# Side-chain changes in an antibody Fv designed against Alicyclobacillus YlbF

The target is YlbF from Alicyclobacillus, a cell fate regulator of the YheA/YmcA/DUF963 family. The binder is an antibody Fv, made of heavy and light variable domains.

Target sequence: MNPYDHAHALARAMQAWEPYQRAKRAKEAIERDEPTKQMVLDFYRRQYQLEAKRLRGEEPTQEELETLRRLSEIVQLHQDARAYLEADLELQRLWMDIQRIVAEPLEDVRLWSLDDIMREMGRES

Starting design: VH: EVQLQQSGAELVKPGASVKLSCTASGFTDTDYVMHWVKQRPEQGLEWIGRIFPSDGDTKYDPKFQGKATITADTSSNAAYLQLSSLTSEDTAVYFCARFGSDDDYWGQGTLVTVSS VL: DIVLTQSPASLAVSLGQRATISCRASESFFRFYLLNLHWYQQKPGQPPKLLIYRTSNRASGIPTRFSGSGSRTDFTLTINPVEADDVATYYCQQLFLFVVAFGGGTKLEIK

In silico complex, binder last:
Amino acid sequence: MNPYDHAHALARAMQAWEPYQRAKRAKEAIERDEPTKQMVLDFYRRQYQLEAKRLRGEEPTQEELETLRRLSEIVQLHQDARAYLEADLELQRLWMDIQRIVAEPLEDVRLWSLDDIMREMGRES
Amino acid sequence: EVQLQQSGAELVKPGASVKLSCTASGFTDTDYVMHWVKQRPEQGLEWIGRIFPSDGDTKYDPKFQGKATITADTSSNAAYLQLSSLTSEDTAVYFCARFGSDDDYWGQGTLVTVSS
Amino acid sequence: DIVLTQSPASLAVSLGQRATISCRASESFFRFYLLNLHWYQQKPGQPPKLLIYRTSNRASGIPTRFSGSGSRTDFTLTINPVEADDVATYYCQQLFLFVVAFGGGTKLEIK
Repeated sequence: MNPYDHAHALARAMQAWEPYQRAKRAKEAIERDEPTKQMVLDFYRRQYQLEAKRLRGEEPTQEELETLRRLSEIVQLHQDARAYLEADLELQRLWMDIQRIVAEPLEDVRLWSLDDIMREMGRES
Repeated sequence: EVQLQQSGAELVKPGASVKLSCTASGFTDTDYVMHWVKQRPEQGLEWIGRIFPSDGDTKYDPKFQGKATITADTSSNAAYLQLSSLTSEDTAVYFCARFGSDDDYWGQGTLVTVSS
Repeated sequence: DIVLTQSPASLAVSLGQRATISCRASESFFRFYLLNLHWYQQKPGQPPKLLIYRTSNRASGIPTRFSGSGSRTDFTLTINPVEADDVATYYCQQLFLFVVAFGGGTKLEIK
């Protein structure tokens, strides 16, 4: 049995999956209102910018954290934006579960484990 | 001054339903969110769910799906928790709360006792 | 859904010593979302009281002997030095998208 055939079948199943369809509908709802779309994009951009700083060993400034906090409140209180964030988060959780299942057979042949790598990433302070 | 005032203690029979209330005062914004939290005697805190009173949007912890129904009435600044098909495991103190990013507000708690 | 695992479940500490309570989140997708990890103190017959908000910030009126730290999935509340008034149960809480998880609690006692 070819693993690539199973991977393509998984991809098709994920597209038919209700969490995927919910995320697609939430994305479409945001796209109907340009100000809402830009608000959500700004929120993700700032998250990635601060994550990039953290990976360089830098700390966010208090101004950067406060700006993100305020934007986060606005986004989370907006019904369509909140629905998109919820759908996106659920998809990421489900995808991480699938990745764990797929990665488990490979642990025996690796010099490192996923848990070790995740712990190293979480020890940054 | 912000306050959350809860309805009084309830003594109810198994199989019945009960509806608890929480009235907010001193909040000036229109987008507050009300949470409900359960605490059984000498047990930990369990989040039940929350509601956005402005649009009725609710979300529940899976353990409380089908058990709890959260509603709100913006004209009276009240939120409600209805518990159905009561059993002894529903005997607890129920708190309403508002959780912010840097502050919190809790009601005084309402004791519900389910007794035959 | 995020599961918060606190340890230990109970802790006995001598007056003047350090108490350390751990909270681990089951996952993190948006790393800064876990900056909304809060710590609460609860004494019998009272609602919980906010001690630490967003990982490391002391709430109004909270003494400097309470401190919080951590990142991503691993968080710590430190009480140093422990005083008699600190006998209570402590909970971590995560709040995101107005969905809440609580840790199981840690009962602190003086030995």

The site is largely helical and mixes charged, polar and hydrophobic side chains. Binder residues carry the prefix H: (heavy chain) or L: (light chain), and residues without a prefix belong to the target. Numbering runs sequentially along each chain and follows no antibody scheme.

In the starting design, CDR-L1 touches Phe43, Gln47, Glu51, Leu89 and Arg93, while CDR-L3 lies against Gln76, Leu77, Leu85, Glu86 and Leu89. CDR-H2 meets Leu77, Arg82 and Glu86, and CDR-H3 reaches Arg69 and Glu73.

All structures and binding effects described here are model predictions, not experimental findings. Each variant is made from the best design so far and compared with it.

## Variant 1: L:F29A

With L:F29A, predicted binding stays about where it was. L:Phe29 in CDR-L1 packs against Leu89, whereas alanine makes no lasting contact with the target. The ring therefore seems to contribute little, perhaps because L:Phe96 also covers Leu89. The starting design is retained.

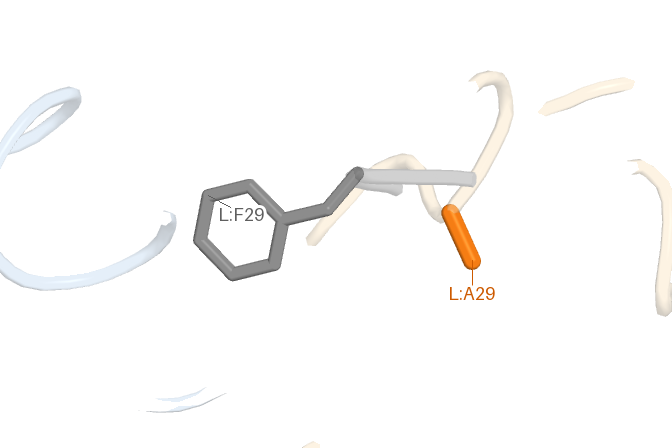
L:F29A with the earlier binder overlaid on the new pose, old side chain in gray and new in orange; target residues, blue in these close-ups, are too distant to appear here. Here and below, any dashes link polar atoms that lie close in one sampled model; some don't hold up in repeat predictions, and the text doesn't count them.

## Variant 2: H:G100K

The affinity prediction for H:G100K is essentially flat. Neither glycine nor lysine at this CDR-H3 position engages the target consistently, so the added charge has no evident partner. Elsewhere L:Tyr33 gains packing against Glu51, without apparent benefit. The change is not kept.

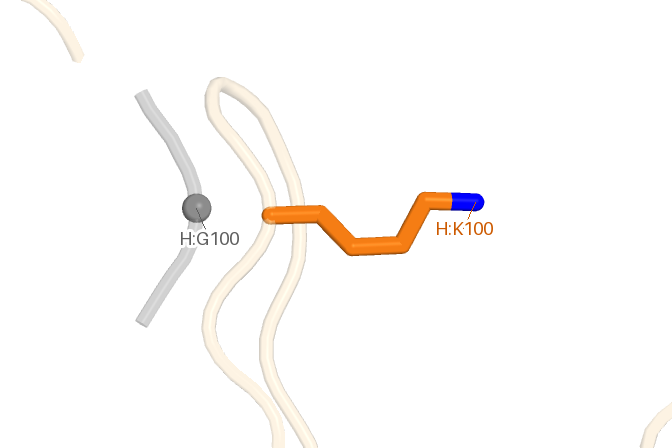
H:G100K, with no target residue near enough to be drawn.

## Variant 3: H:K59I and L:F32L

Owing to H:K59I and L:F32L together, the complex is predicted to weaken. Beforehand, H:Lys59 in CDR-H2 only grazes Glu86, and L:Phe32 in CDR-L1 packs against Gln47. The variant cannot be placed reliably on the target, so its contacts offer no explanation. Removing a positive charge near a glutamate could matter, as could losing the ring, but the effects cannot be separated. Both changes are dropped.

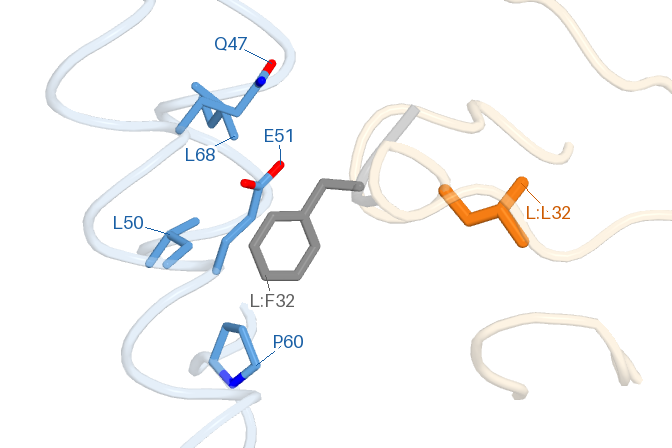
L:F32L beside target residues Gln47, Leu50, Glu51, Pro60 and Leu68.

## Variant 4: H:F52E, L:F30A, L:Y33F and L:L97T

Predicted binding after H:F52E, L:F30A, L:Y33F and L:L97T is greatly reduced. In the starting design, H:Phe52 packs against Leu77 and Arg82, L:Tyr33 rests on Phe43, and L:Phe30 has no persistent contact. L:Leu97 in CDR-L3 packs against Gln76, Leu85 and Glu86 and hydrogen-bonds to Gln76 through the backbone.

The variant has no dependable pose. Replacing hydrophobic groups that face target leucines with glutamate and threonine is a plausible cause, although no single change can be blamed. None is carried forward.

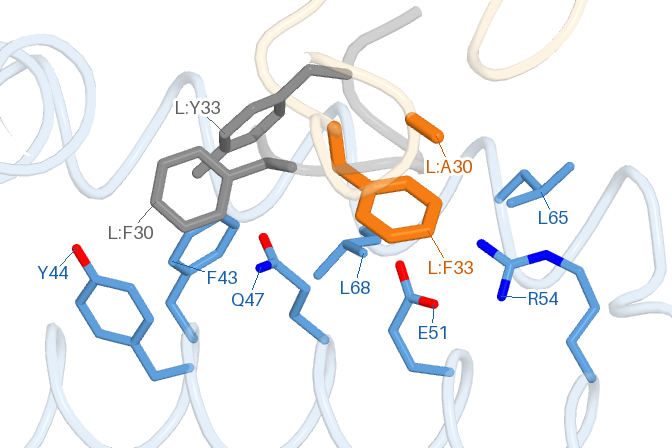
L:Y33F and L:F30A, with nearby target residues including Phe43, Gln47, Glu51 and Arg54.

## Variant 5: L:F32G

The L:F32G variant is expected to bind about as well as the starting design. Glycine gives up the ring's packing against Gln47, and the pose moves. L:Tyr33 gains contact with Leu50, Pro60 and Leu65, while L:Leu97 loses its packing against Glu86. The neighboring tyrosine may thus compensate for the missing phenylalanine. The starting design remains the best design so far.

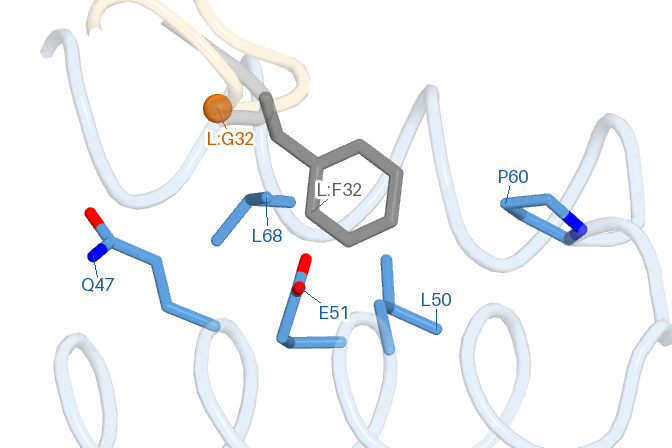
L:F32G near target residues Gln47, Leu50, Glu51, Pro60 and Leu68.

## Variant 6: L:F98S

When L:F98S is introduced, the modelled complex is tighter. L:Phe98 in CDR-L3 packs against Gln76 and Leu77, whereas serine makes a backbone hydrogen bond to Gln76. The binder repositions, so that H:Lys59 forms a salt bridge with Glu86 and H:Phe52 reaches Gln76.

There are costs: H:Asp57 approaches the like-charged Glu86, L:Phe29 leaves Leu89, and L:Leu97 loses its Leu85 packing and its hydrogen bond to Gln76. The smaller side chain probably lets CDR-H2 settle more favorably on the helix, outweighing these losses. This variant becomes the best design so far.

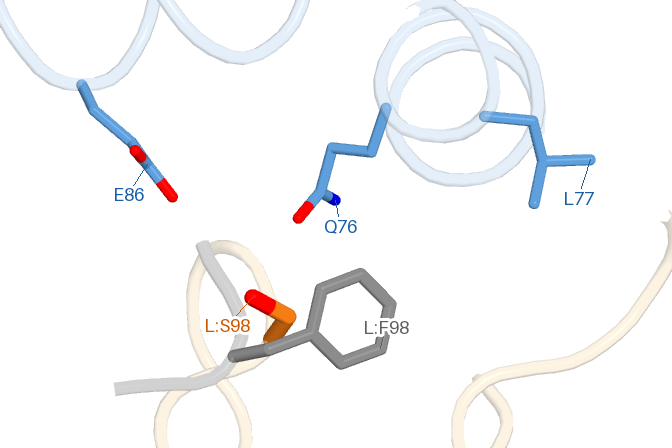
L:F98S with target residues Gln76, Leu77 and Glu86.

## Variant 7: H:R50K

In the case of H:R50K, predicted binding gets worse. H:Arg50 in CDR-H2 forms a salt bridge with Glu86 despite lying close to Arg82. Lysine makes only marginal contact with Glu86, and the bridge from H:Lys59 disappears too. Positive charge alone appears insufficient, and the longer reach and broad guanidinium group of arginine may be what holds this arrangement together. Arginine is retained.

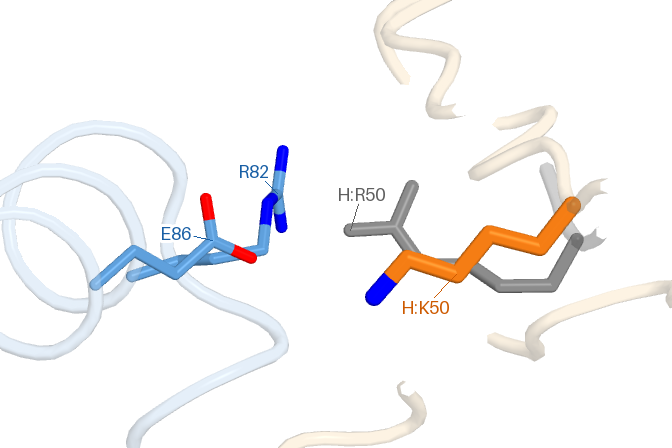
H:R50K with target residues Arg82 and Glu86.

## Variant 8: L:S98W

The affinity prediction for L:S98W goes down. Where serine offers a backbone hydrogen bond to Gln76, tryptophan both hydrogen-bonds to that residue and packs against it. However, the H:Lys59 salt bridge with Glu86 is lost, as is the packing of L:Leu34 on Phe43 and of L:Arg54 on Glu66. Both aromatic residues tried here fare worse than serine, which suggests that bulk at this position disturbs the fit elsewhere. Serine stays.

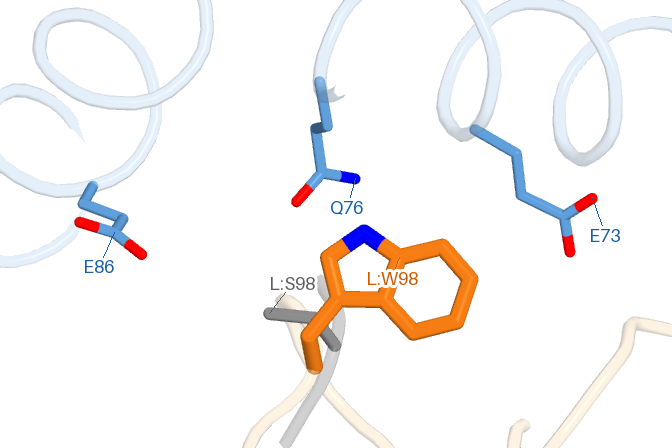
L:S98W with target residues Glu73, Gln76 and Glu86.

## Variant 9: H:D57G, L:F29V, L:L34E and L:V100A

Owing to the combination of H:D57G, L:F29V, L:L34E and L:V100A, the complex is predicted to strengthen. In CDR-L1, L:Leu34 packs against Phe43 and Leu68, whereas glutamate packs against Leu65 and forms a salt bridge with Arg69. In CDR-H2, glycine gives up the packing and salt bridge of H:Asp57 with Arg82, but also removes a negative charge near Glu86. L:Val29 loses the contact that phenylalanine has with Met96 in the preceding design, and neither residue at L:100 holds a contact.

The pose shifts, bringing L:Phe32 onto Phe43 and letting L:Tyr33 hydrogen-bond to the backbone of Gln47 and Glu51. Framework residue L:Arg72 also separates from the target's like-charged Arg54. Better charge matching is a reasonable explanation, though no change is tested alone. All four enter the best design so far.

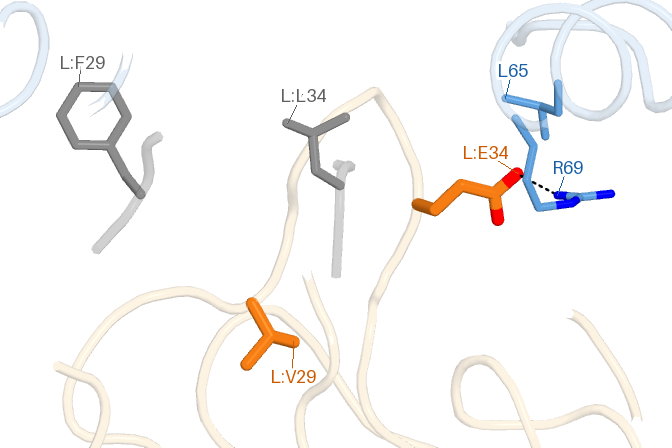
L:L34E and L:F29V with target residues Leu65 and Arg69, the earlier binder overlaid on the new pose.

## Variant 10: H:K59I and H:S101G

Computed binding after H:K59I and H:S101G is sharply reduced. Isoleucine still packs against Glu86 but cannot reproduce the salt bridge of H:Lys59. In CDR-H3, H:Ser101 only brushes Arg69 and Glu73, and glycine has no stable contact. L:Arg31 moves away from the like-charged Arg93, which evidently does not compensate. The lost salt bridge is the likelier cause, although glycine could also loosen CDR-H3. Neither change is kept.

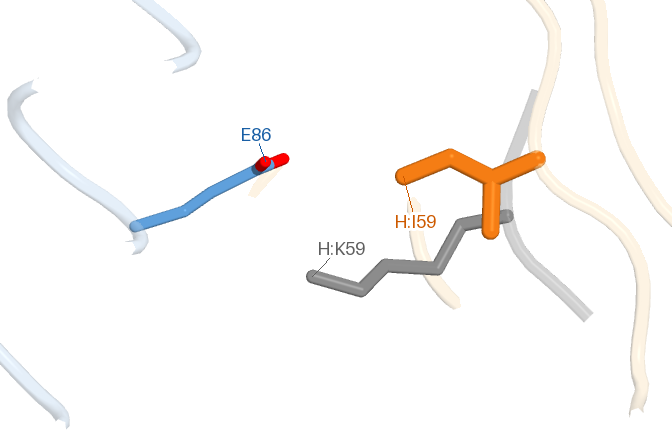
H:K59I beside target residue Glu86.

## Variant 11: L:F30Y and L:Y33L

The variant with L:F30Y and L:Y33L is expected to be better able to bind the target. L:Phe30 has no sustained contact, whereas tyrosine packs against Glu51 and hydrogen-bonds to Glu51 and Arg54. Leucine at L:33 gives up the old tyrosine's hydrogen bonds to Gln47 and Glu51 but keeps the packing against Gln47, Leu50 and Glu51. It also extends that packing to Arg54 and Leu65 and makes a backbone hydrogen bond to Arg54.

Elsewhere, L:Leu97 regains Glu86 and L:Ser98 loses its backbone hydrogen bond to Gln76. The two CDR-L1 changes appear complementary, with leucine covering the hydrophobic patch and tyrosine serving its charged edge. Both are carried into the best design so far.

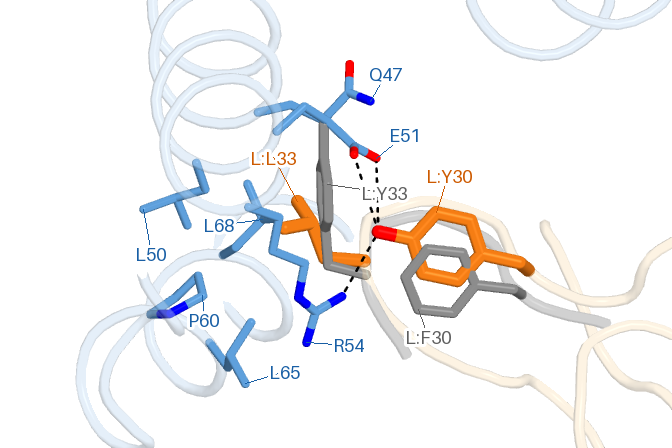
L:Y33L and L:F30Y among target residues including Gln47, Leu50, Glu51, Arg54 and Leu65.

## Variant 12: H:G57L

When H:G57L is introduced, the modelled complex is weaker. Glycine makes only slight contact with Arg82. Leucine gains packing against Gln79, but H:Phe52 loses its contact with Gln76. The larger side chain may displace CDR-H2, or the loop may need the backbone freedom of glycine. Glycine is retained.

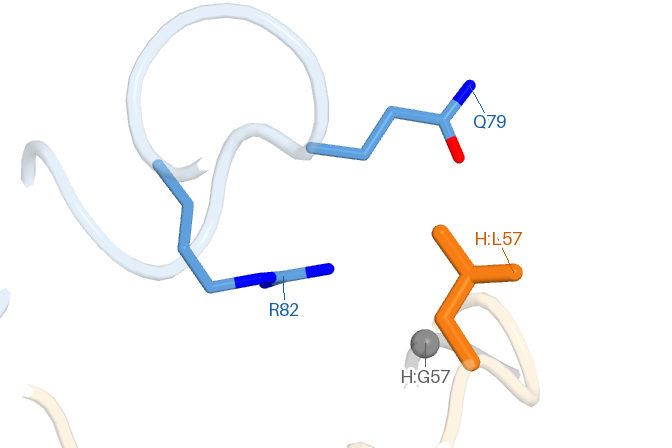
H:G57L with target residues Gln79 and Arg82.

## Variant 13: H:F52M, H:G57T, L:Y30F and L:L33I

With H:F52M, H:G57T, L:Y30F and L:L33I, predicted binding gets much worse. Methionine keeps the Arg82 contact of H:Phe52 but loses Gln76 and Leu77, and H:Thr57 does not engage the target. Lacking a hydroxyl, L:Phe30 gives up the hydrogen bonds to Glu51 and Arg54 and lies against Phe43 and Gln47 instead. L:Ile33 holds none of leucine's contacts.

The pose changes, and L:Val29 and L:Arg31 find new packing. However, H:Asp31 leaves Leu77, H:Asp55 loses its packing on Gln79, and L:Glu27 loses its salt bridge with Arg93. Even conservative changes seem able to disrupt this fit when combined, although their individual shares are unknown. All are discarded.

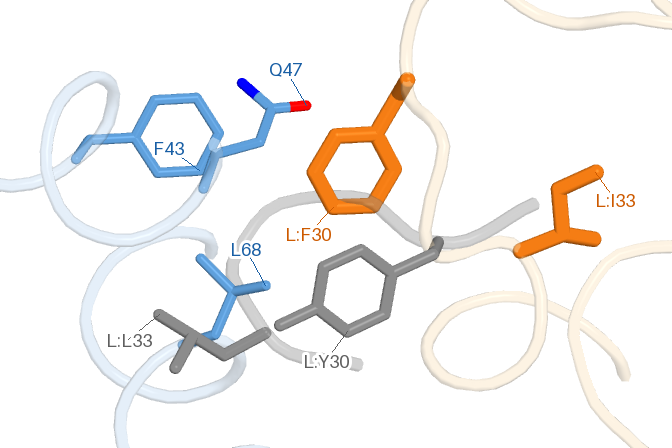
L:L33I and L:Y30F with target residues Phe43, Gln47 and Leu68, the earlier binder overlaid on the new pose.

## Variant 14: H:Y32N and H:G100K

The affinity prediction for H:Y32N with H:G100K is roughly level. Neither the CDR-H1 position nor the CDR-H3 position makes a lasting target contact, before or after. H:Asp31 loses its packing against Leu77 at no clear cost. Both positions appear tolerant, in keeping with the earlier result for H:G100K alone. The best design so far is unchanged.

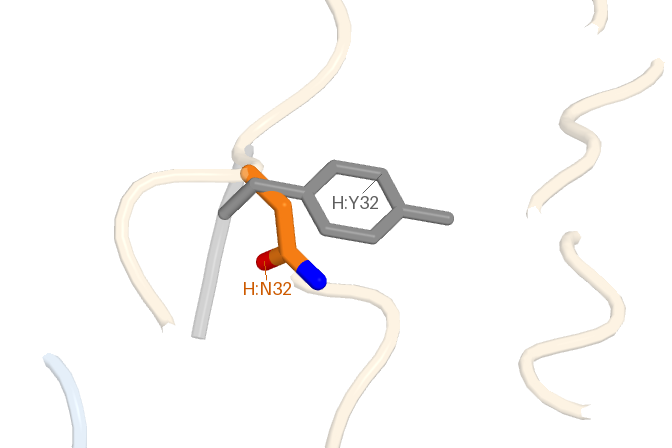
H:Y32N, with no target residue close enough to be shown.

## Variant 15: L:R31G and L:L33D

Owing to L:R31G and L:L33D, the complex is predicted to weaken. L:Arg31 packs against Leu89 and sits near the like-charged Arg93, whereas glycine makes a backbone hydrogen bond to Arg54. Aspartate at L:33 loses all of leucine's contacts. In the altered pose, L:Phe32 moves onto Leu50, Glu51 and Arg54, but L:Tyr30 loses its hold on the latter two. A short acidic side chain probably suits a patch of leucines bordered by Glu51 poorly, though the glycine may contribute. Neither change is adopted.

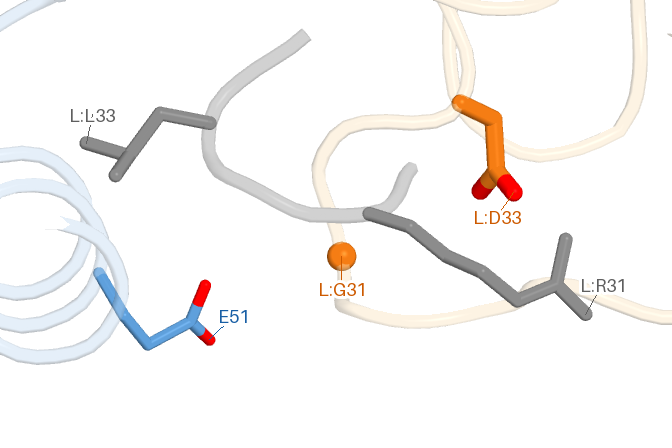
L:L33D and L:R31G with target residue Glu51, the earlier binder overlaid on the new pose.

## Variant 16: L:Y30N and L:L33H

Predicted binding after L:Y30N and L:L33H is reduced. Asparagine retains none of the tyrosine's contacts with Glu51 and Arg54, and histidine does not take over leucine's place on Leu50, Leu65 and their neighbors. As the pose shifts, L:Arg31 forms a salt bridge with Glu51 and L:Val29 reaches Leu89, but L:Glu27 loses its bridge to Arg93 and L:Phe32 leaves Phe43. Asparagine may be too short and histidine too polar for these roles. Both changes are dropped.

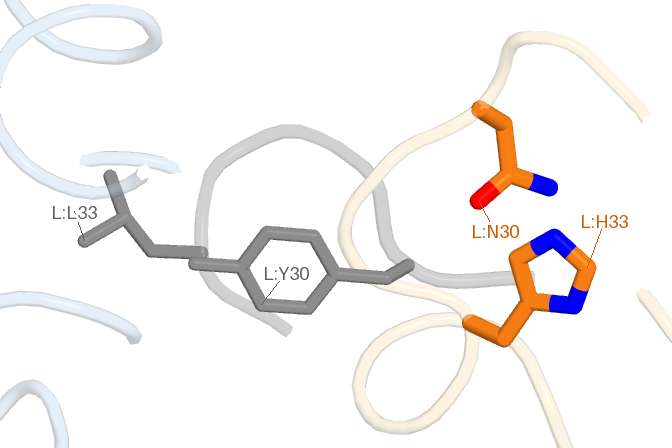
L:L33H and L:Y30N, the earlier binder overlaid on the new pose, with no target residue near enough to be drawn.

## Variant 17: H:D55E and L:L97H

The variant with H:D55E and L:L97H is expected to be far less able to bind the target. H:Asp55 in CDR-H2 packs against Gln79 and forms a salt bridge with Arg82, while L:Leu97 packs against Gln76, Leu85, Glu86 and Leu89. No trustworthy pose emerges for the variant. Histidine may fit poorly against the target's leucines, and the longer glutamate may misalign the salt bridge, but neither idea is tested separately. The changes are not kept.

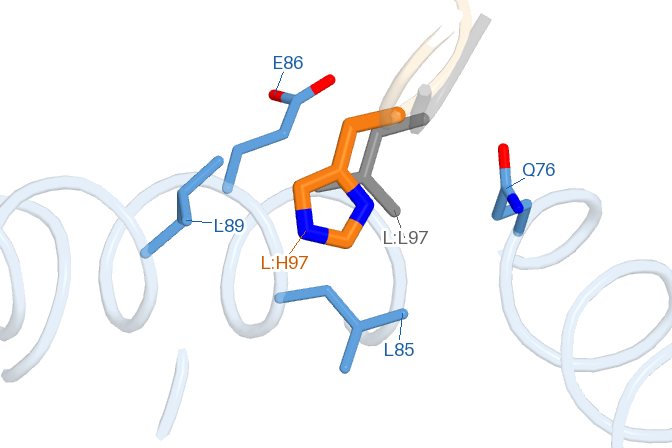
L:L97H with target residues Gln76, Leu85, Glu86 and Leu89, the variant overlaid on the earlier design's pose.

## The final design

The best design overall is variant 11, which carries H:D57G, L:F29V, L:F30Y, L:Y33L, L:L34E, L:F98S and L:V100A. It is predicted to bind far better than the starting design, and its interface is modelled with confidence.

Final design: VH: EVQLQQSGAELVKPGASVKLSCTASGFTDTDYVMHWVKQRPEQGLEWIGRIFPSDGGTKYDPKFQGKATITADTSSNAAYLQLSSLTSEDTAVYFCARFGSDDDYWGQGTLVTVSS VL: DIVLTQSPASLAVSLGQRATISCRASESVYRFLELNLHWYQQKPGQPPKLLIYRTSNRASGIPTRFSGSGSRTDFTLTINPVEADDVATYYCQQLFLSVAAFGGGTKLEIK

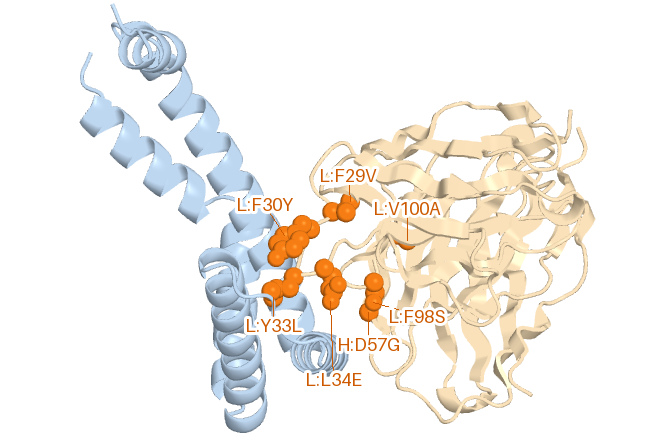
The whole final complex, with the target in pale blue, the binder in pale orange and side chains that differ from the start as orange spheres.

## What the target wants from a binder

The predictions favor hydrophobic packing bordered by matched charges. In CDR-L1, they favor leucine at L:33 against Leu50 and Leu65, paired with tyrosine at L:30 to hydrogen-bond with Glu51 and Arg54. Along the helix running from Gln76 to Leu89, the favored design keeps L:Leu97 on Leu85 and Leu89, L:Phe96 on Leu89, and H:Phe52 on Gln76, Leu77 and Arg82. Most of these assignments rest on contacts and combined changes, so individual contributions remain uncertain.

Glu86 is best served by H:Arg50 and H:Lys59 together, and lysine is an inadequate substitute for the arginine. The target's arginines pair with acidic side chains: Arg69 with L:Glu34, Arg82 with H:Asp55, and Arg93 with L:Glu27. Small residues are preferred at L:98 and H:57, where serine and glycine seem to let their neighbors fit. L:29, H:32 and H:100 appear to matter little.

The predictions argue against bulk at L:98 or H:57, even when it adds a local contact. They also disfavor variants that give up the charge pairing at Glu86, disturb the L:Tyr30 and L:Leu33 pair, or put polar side chains in place of H:Phe52 or L:Leu97.